Nanobody mutations at an interface with holo-[acyl-carrier-protein] synthase

A tyrosine in a loop between a strand and a helix marks the site addressed here on holo-[acyl-carrier-protein] synthase from Bacillota. The binder is a 112-residue nanobody. All structures and effects on binding come from computation, and none has been measured.

Target sequence: MYKIGVDMTTVSRIEKSSEKPNFLAHVFTQRELDAFYHRDKPKFASLAANFAAKEAFSKALGTGIRAFGFNDVEILRDELGAPYFNFYGKAAEIVSLGGYSAQVSLSHEGDTAIAMVLLEKTKNIINL

Starting nanobody: EVQLVESGGGLVQAGGSLRLSCVASGIIKKMKMVAWYRQPPGNERDWVATIGEDREYYADSVKGRFTVSRDNAKNTLYLQMNSLEPEDTATYYCWDISRQIWGQGTLVTVSS

Backbone model:
Amino acid sequence: MYKIGVDMTTVSRIEKSSEKPNFLAHVFTQRELDAFYHRDKPKFASLAANFAAKEAFSKALGTGIRAFGFNDVEILRDELGAPYFNFYGKAAEIVSLGGYSAQVSLSHEGDTAIAMVLLEKTKNIINL
Amino acid sequence: EVQLVESGGGLVQAGGSLRLSCVASGIIKKMKMVAWYRQPPGNERDWVATIGEDREYYADSVKGRFTVSRDNAKNTLYLQMNSLEPEDTATYYCWDISRQIWGQGTLVTVSS
């Protein structure tokens, strides 16, 4: 069984929201901030893509983000630059209980960031 | 390529204990979230426990009886199962959530 979530957000919206105290720390994990902060300036296109990925994940589950915090869902990049998920807290419990695997694809152009999340609920899958 | 191999299953009497192992080929520290699942005969896979970056997570049915841990020096993940009951009879699998790979499974049979 597969579930799909898609979300779009604007980079400038994320930048404007970051002017509020603690917005970045409430939405992004420290590892996300460390990965997407150069000197003293956030890479807002990357952070917007990560934000869209968190929203797309919640849409794919059908629970909305209120079932878990934004910081319970973390998106990083591997050595090849491909995005991947890590989960904490309530999100980790939901993914574990549901037997979900999650894949994500990100893109941005101009002021727009988009994320697509594919969830697969694993069943009796035996490697041969 | 990463492969997972479970071991430590067998026949045990109710109330007994077993420790399962999951050995990953490759570098285990690249595995951030690994879970144990079990498939009872004729049933779907059920979640047992997950070892995450921050803490361990357990299904309600095993809390207080099972403990998940890892040994990075041996590239091994463990499931310590205590106070075993006949309903714990299943094939146990380890699963790397982030890489979407399963092990081959190890059979645990708990007799009454």

Numbering runs sequentially along each chain and follows no antibody scheme. Initially, CDR2 lies along the loop bearing that tyrosine, target Y88, while CDR3 meets the strand around target S101. Mutations are always in the binder, and each design is made from and compared with the working design, the best so far.

1. D54Y and Y57S alter CDR2, where D54 rests against target Y88, and Y57 covers target G89, A92 and E93 and hydrogen-bonds to the G89 backbone. Predicted affinity falls sharply. No reliable complex emerges, possibly because serine cannot fill the space the ring leaves.

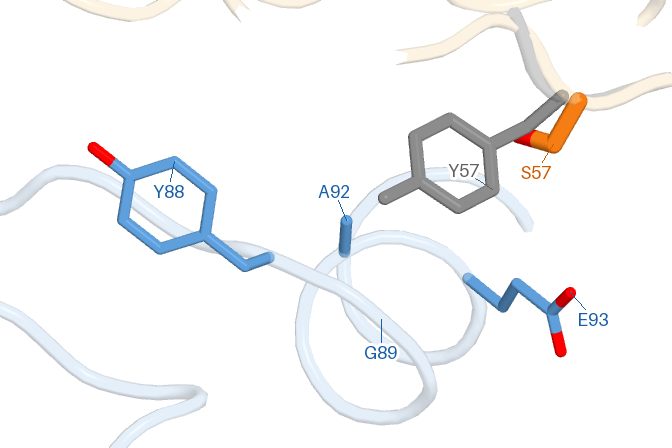
Y57S beside target Y88, G89, A92 and E93, with the old side chain gray, the new one orange and the target blue. Dashes in these pictures mark polar contacts in a single prediction; the text follows the consensus of the predictions, so the two can differ.

2. E53G removes a CDR2 salt bridge to target R31, and Y57T replaces the ring over target G89 and A92. The pair is predicted to weaken binding greatly. The binder's placement becomes uncertain, and losing either the charge pair or the aromatic surface could be responsible.

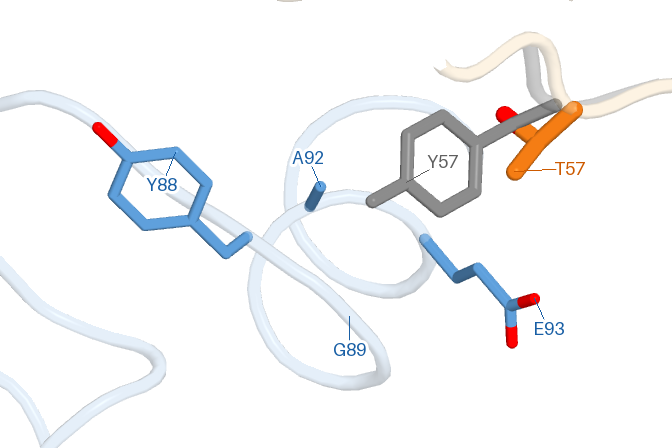
Y57T with target Y88, G89, A92 and E93.

3. D54S shortens the residue beside target Y88, while Y57F removes the hydroxyl from the tyrosine bonded to target G89. Predicted affinity falls steeply, and no dependable pose is found. A ring alone may not suffice at 57, although D54S could also be the cause.

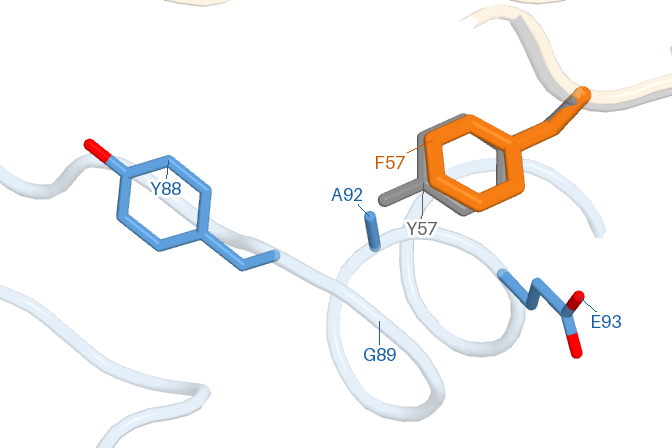
Y57F near target Y88, G89, A92 and E93.

4. S98R and Q100N lie in CDR3, where S98 only grazes target F85, and Q100 touches target S101 and hydrogen-bonds to Q103. Predicted affinity rises greatly, and this becomes the working design. R98 forms a salt bridge with target D78, lies against Y84 and bonds to Q103 through its backbone. N100 stays on target S101 and hydrogen-bonds to E120. Arginine plausibly reaches an acid and a ring that serine cannot, but the mutations share the credit.

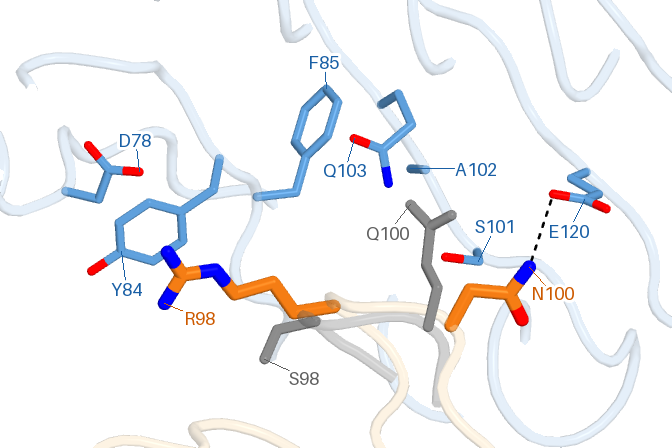
Q100N and S98R among target D78, Y84, F85, S101, Q103 and E120.

5. T50K replaces a CDR2 threonine hydrogen-bonded to target S96, and R98Q replaces the arginine engaging target D78 and Y84. A large fall in affinity is predicted, with no trustworthy pose. Glutamine cannot form the salt bridge, and lysine may be too long for the space beside the helix.

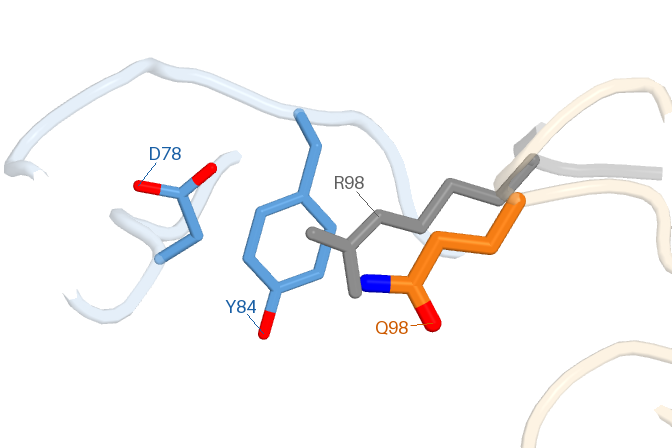
R98Q with target D78 and Y84.

6. K32R changes a CDR1 lysine that touches target Y84 and N86 near the like-charged R31, and D54H changes the neighbor of target Y88. Together they are predicted to weaken binding markedly. H54 still meets Y88, whereas R32 loses Y84 and N86 and remains near R31. Repulsion without compensating contact may contribute.

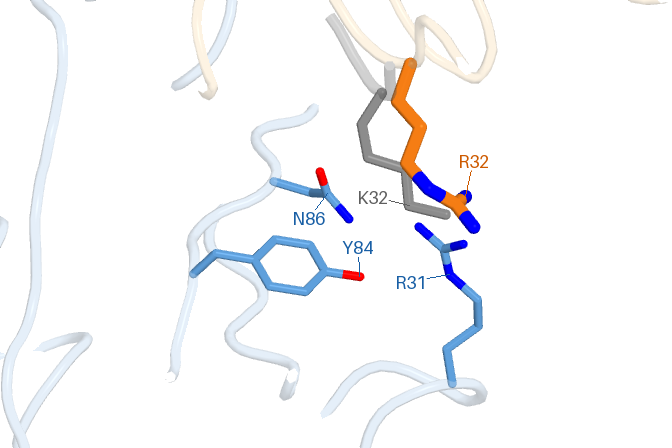
K32R near target R31, Y84 and N86.

7. K32L replaces the lysine on target Y84 and N86, and N100R the asparagine bonded to target E120. Predicted affinity falls a long way. The binder shifts, neither new side chain holds a steady contact, and framework Y37 loses a hydrogen bond to the target G99 backbone. Arginine may be too large here despite the nearby acid.

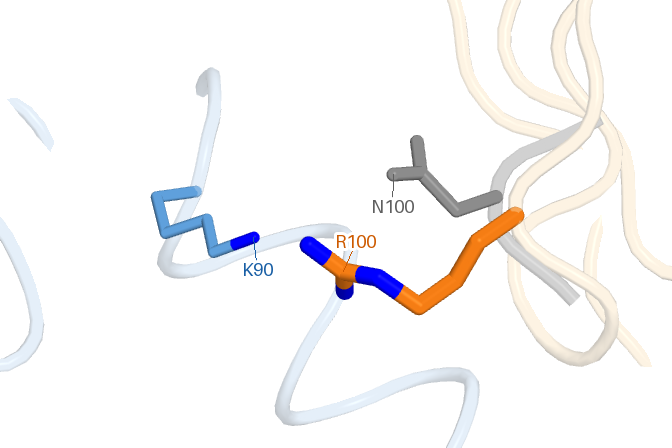
N100R with target K90.

8. K32S shortens the same lysine, and Y57W enlarges the ring bonded to target G89. This design is predicted to weaken binding substantially. S32 hydrogen-bonds to target N86 but leaves Y84, while W57 covers target A92 and E93 without the G89 bond. Framework W47 also loses target S96, so the larger ring may unsettle the fit along the helix.

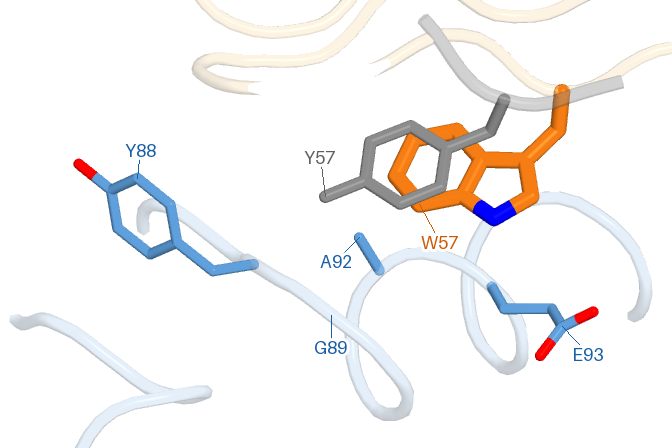
Y57W beside target Y88, G89, A92 and E93.

9. E53Y replaces a glutamate that pairs with target R31, sits near E74 and hydrogen-bonds to N86 and Y88; Y57S removes the ring over target A92. Predicted affinity falls heavily. The complex cannot be modelled with confidence, perhaps because CDR2 gives up both polar and aromatic anchoring.

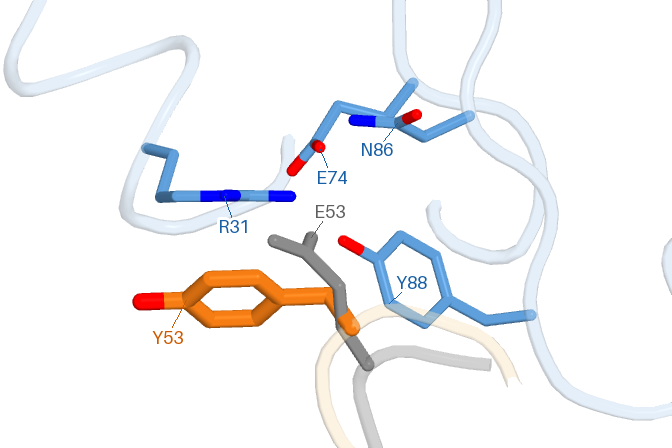
E53Y among target R31, E74, N86 and Y88.

10. D54H changes the aspartate against target Y88, and I97Q changes a CDR3 isoleucine whose backbone bonds to target S101. Predicted affinity rises clearly, and both mutations enter the working design. H54 contacts Y88 and hydrogen-bonds to target R31. Q97 keeps the S101 bond and adds one to the target Y100 backbone, which an isoleucine side chain cannot make. Binder E53 gives up its R31 salt bridge and settles against target Y84 and N86. The gain, unlike the result of design 6, suggests that H54's value depends on the accompanying mutation.

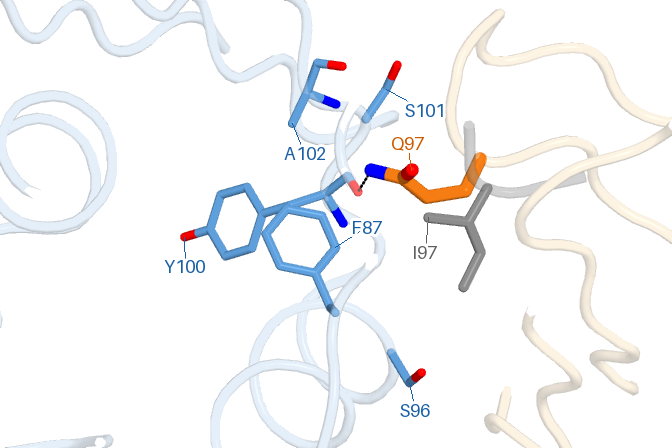
I97Q with target F87, S96, Y100, S101 and A102.

11. R55Y replaces a CDR2 arginine lying against target Y88, and N100Q lengthens the amide bonded to target E120. The predicted result is much weaker binding, without a credible pose. Glutamine occupies position 100 in the starting complex, so suspicion leans toward R55Y, though neither is tested alone.

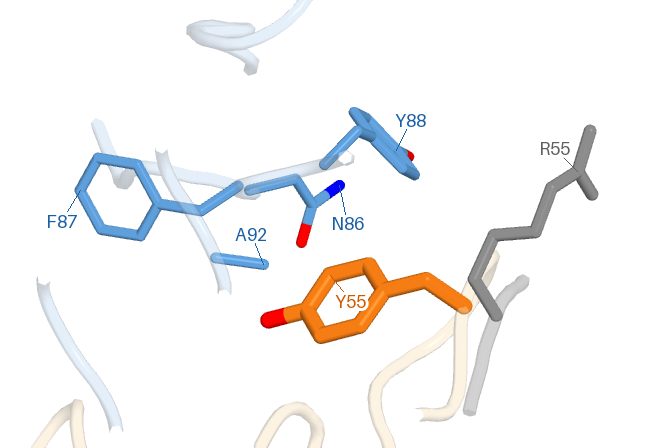
R55Y near target N86, F87, Y88 and A92.

12. Q97I reverts the glutamine bonded to target Y100 and S101, and N100Y replaces the asparagine bonded to target E120. Predicted affinity falls considerably, and the binder finds no settled position. The reversion removes a polar group, while tyrosine may crowd the strand.

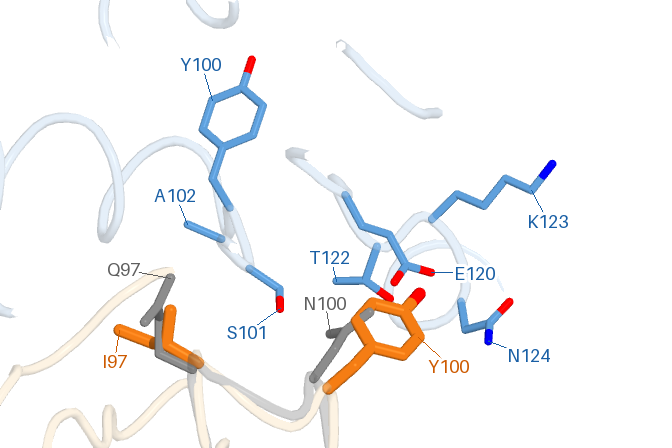
Q97I and N100Y with target Y100, S101, E120 and T122.

13. K32F changes the lysine resting on target Y84, and R99T a CDR3 arginine that only brushes target S101. Predicted affinity is essentially unchanged, and the working design stands. F32 keeps the Y84 contact and T99 stays peripheral, suggesting that neither positive charge is essential.

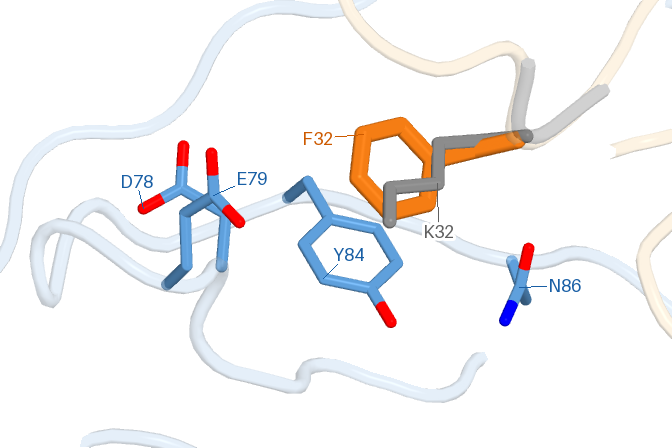
K32F beside target D78, E79, Y84 and N86.

14. K32R again changes the lysine on target Y84, and Y57L replaces the tyrosine touching target Y88 and A92 and bonded to G89. Predicted affinity falls, plainly but not drastically. R32 now forms a salt bridge with target E79 and a hydrogen bond to Y84. L57 covers target A92 and E93 but loses Y88 and G89, which may outweigh those gains.

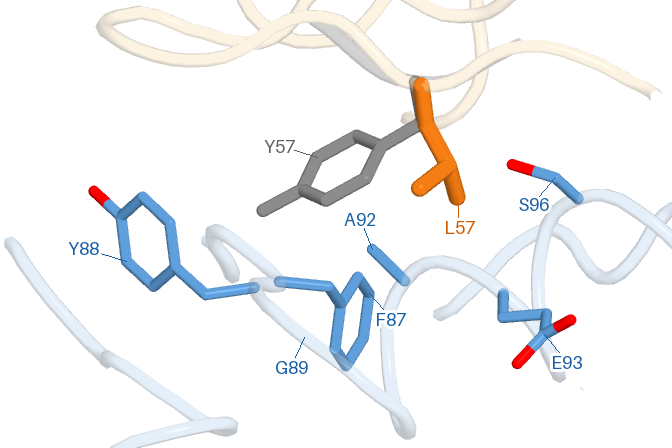
Y57L among target Y88, G89, A92, E93 and S96.

15. M33A truncates a CDR1 methionine nestled against target F87 and A92, and Q97L replaces the amide bonded to the target Y100 backbone. These are predicted to weaken binding severely. No convincing pose remains, perhaps because a hydrophobic patch is uncovered and a backbone group loses its partner.

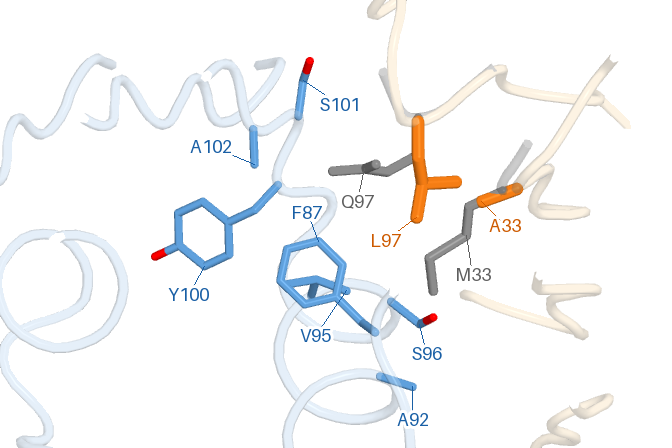
Q97L and M33A with target F87, A92, V95, Y100 and S101.

16. Y57R replaces the ring at the target Y88 loop, and R98K the arginine that pairs with target D78, bonds to the P83 backbone and lies on Y84. A steep fall in predicted affinity follows, with the pose unresolved. Lysine keeps the charge but lacks the flat guanidinium group, though Y57R alone might explain the loss.

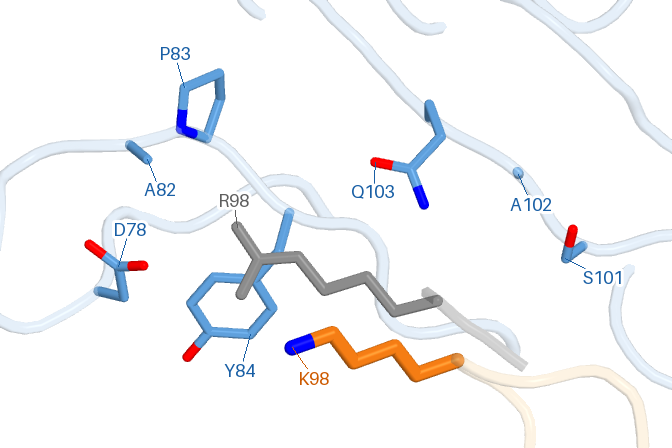
R98K near target D78, P83, Y84 and S101.

17. Y57R, again replacing the tyrosine bonded to target G89, is paired with N100L at the asparagine bonded to target E120. Predicted affinity falls far below that of the working design, and no secure pose appears. Leucine cannot hydrogen-bond to E120, and flexible arginine may be a poor substitute for the ring.

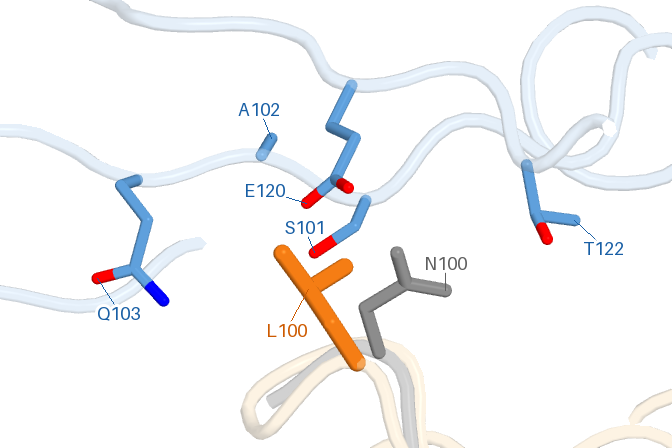
N100L with target S101, Q103, E120 and T122.

Design 10 is the best overall. It carries D54H, I97Q, S98R and Q100N, has a confidently modelled interface and is predicted to bind far more strongly than the starting nanobody.

Final nanobody: EVQLVESGGGLVQAGGSLRLSCVASGIIKKMKMVAWYRQPPGNERDWVATIGEHREYYADSVKGRFTVSRDNAKNTLYLQMNSLEPEDTATYYCWDQRRNIWGQGTLVTVSS

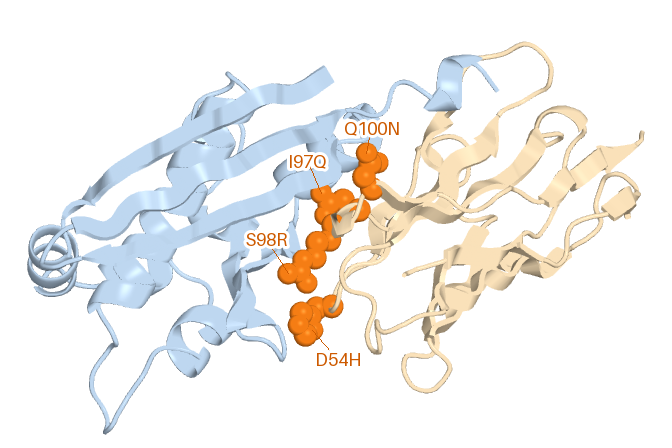
The final complex, with the target pale blue, the binder pale orange and side chains that differ from the start as orange spheres.

The predictions favor a polar CDR3 along the target's strands: arginine at 98 to reach D78 and Y84, glutamine at 97 for the Y100 backbone, and a compact amide at 100 for E120. In CDR2 they favor tyrosine at 57, which both covers target Y88 and A92 and bonds to G89, supported by histidine at 54 near target R31 and glutamate at 53 against Y84 and N86. Binder M33 supplies hydrophobic contact with target F87 and A92, and Y37, W47 and T50 line the helix at S96.

Binder positions 32 and 99 appear more tolerant, accepting phenylalanine and threonine together. The predictions disfavor replacing Y57 or R98, even with similar residues, and putting larger or nonpolar side chains at 100. Because every design changes a pair of residues, these preferences remain inferences for any single position.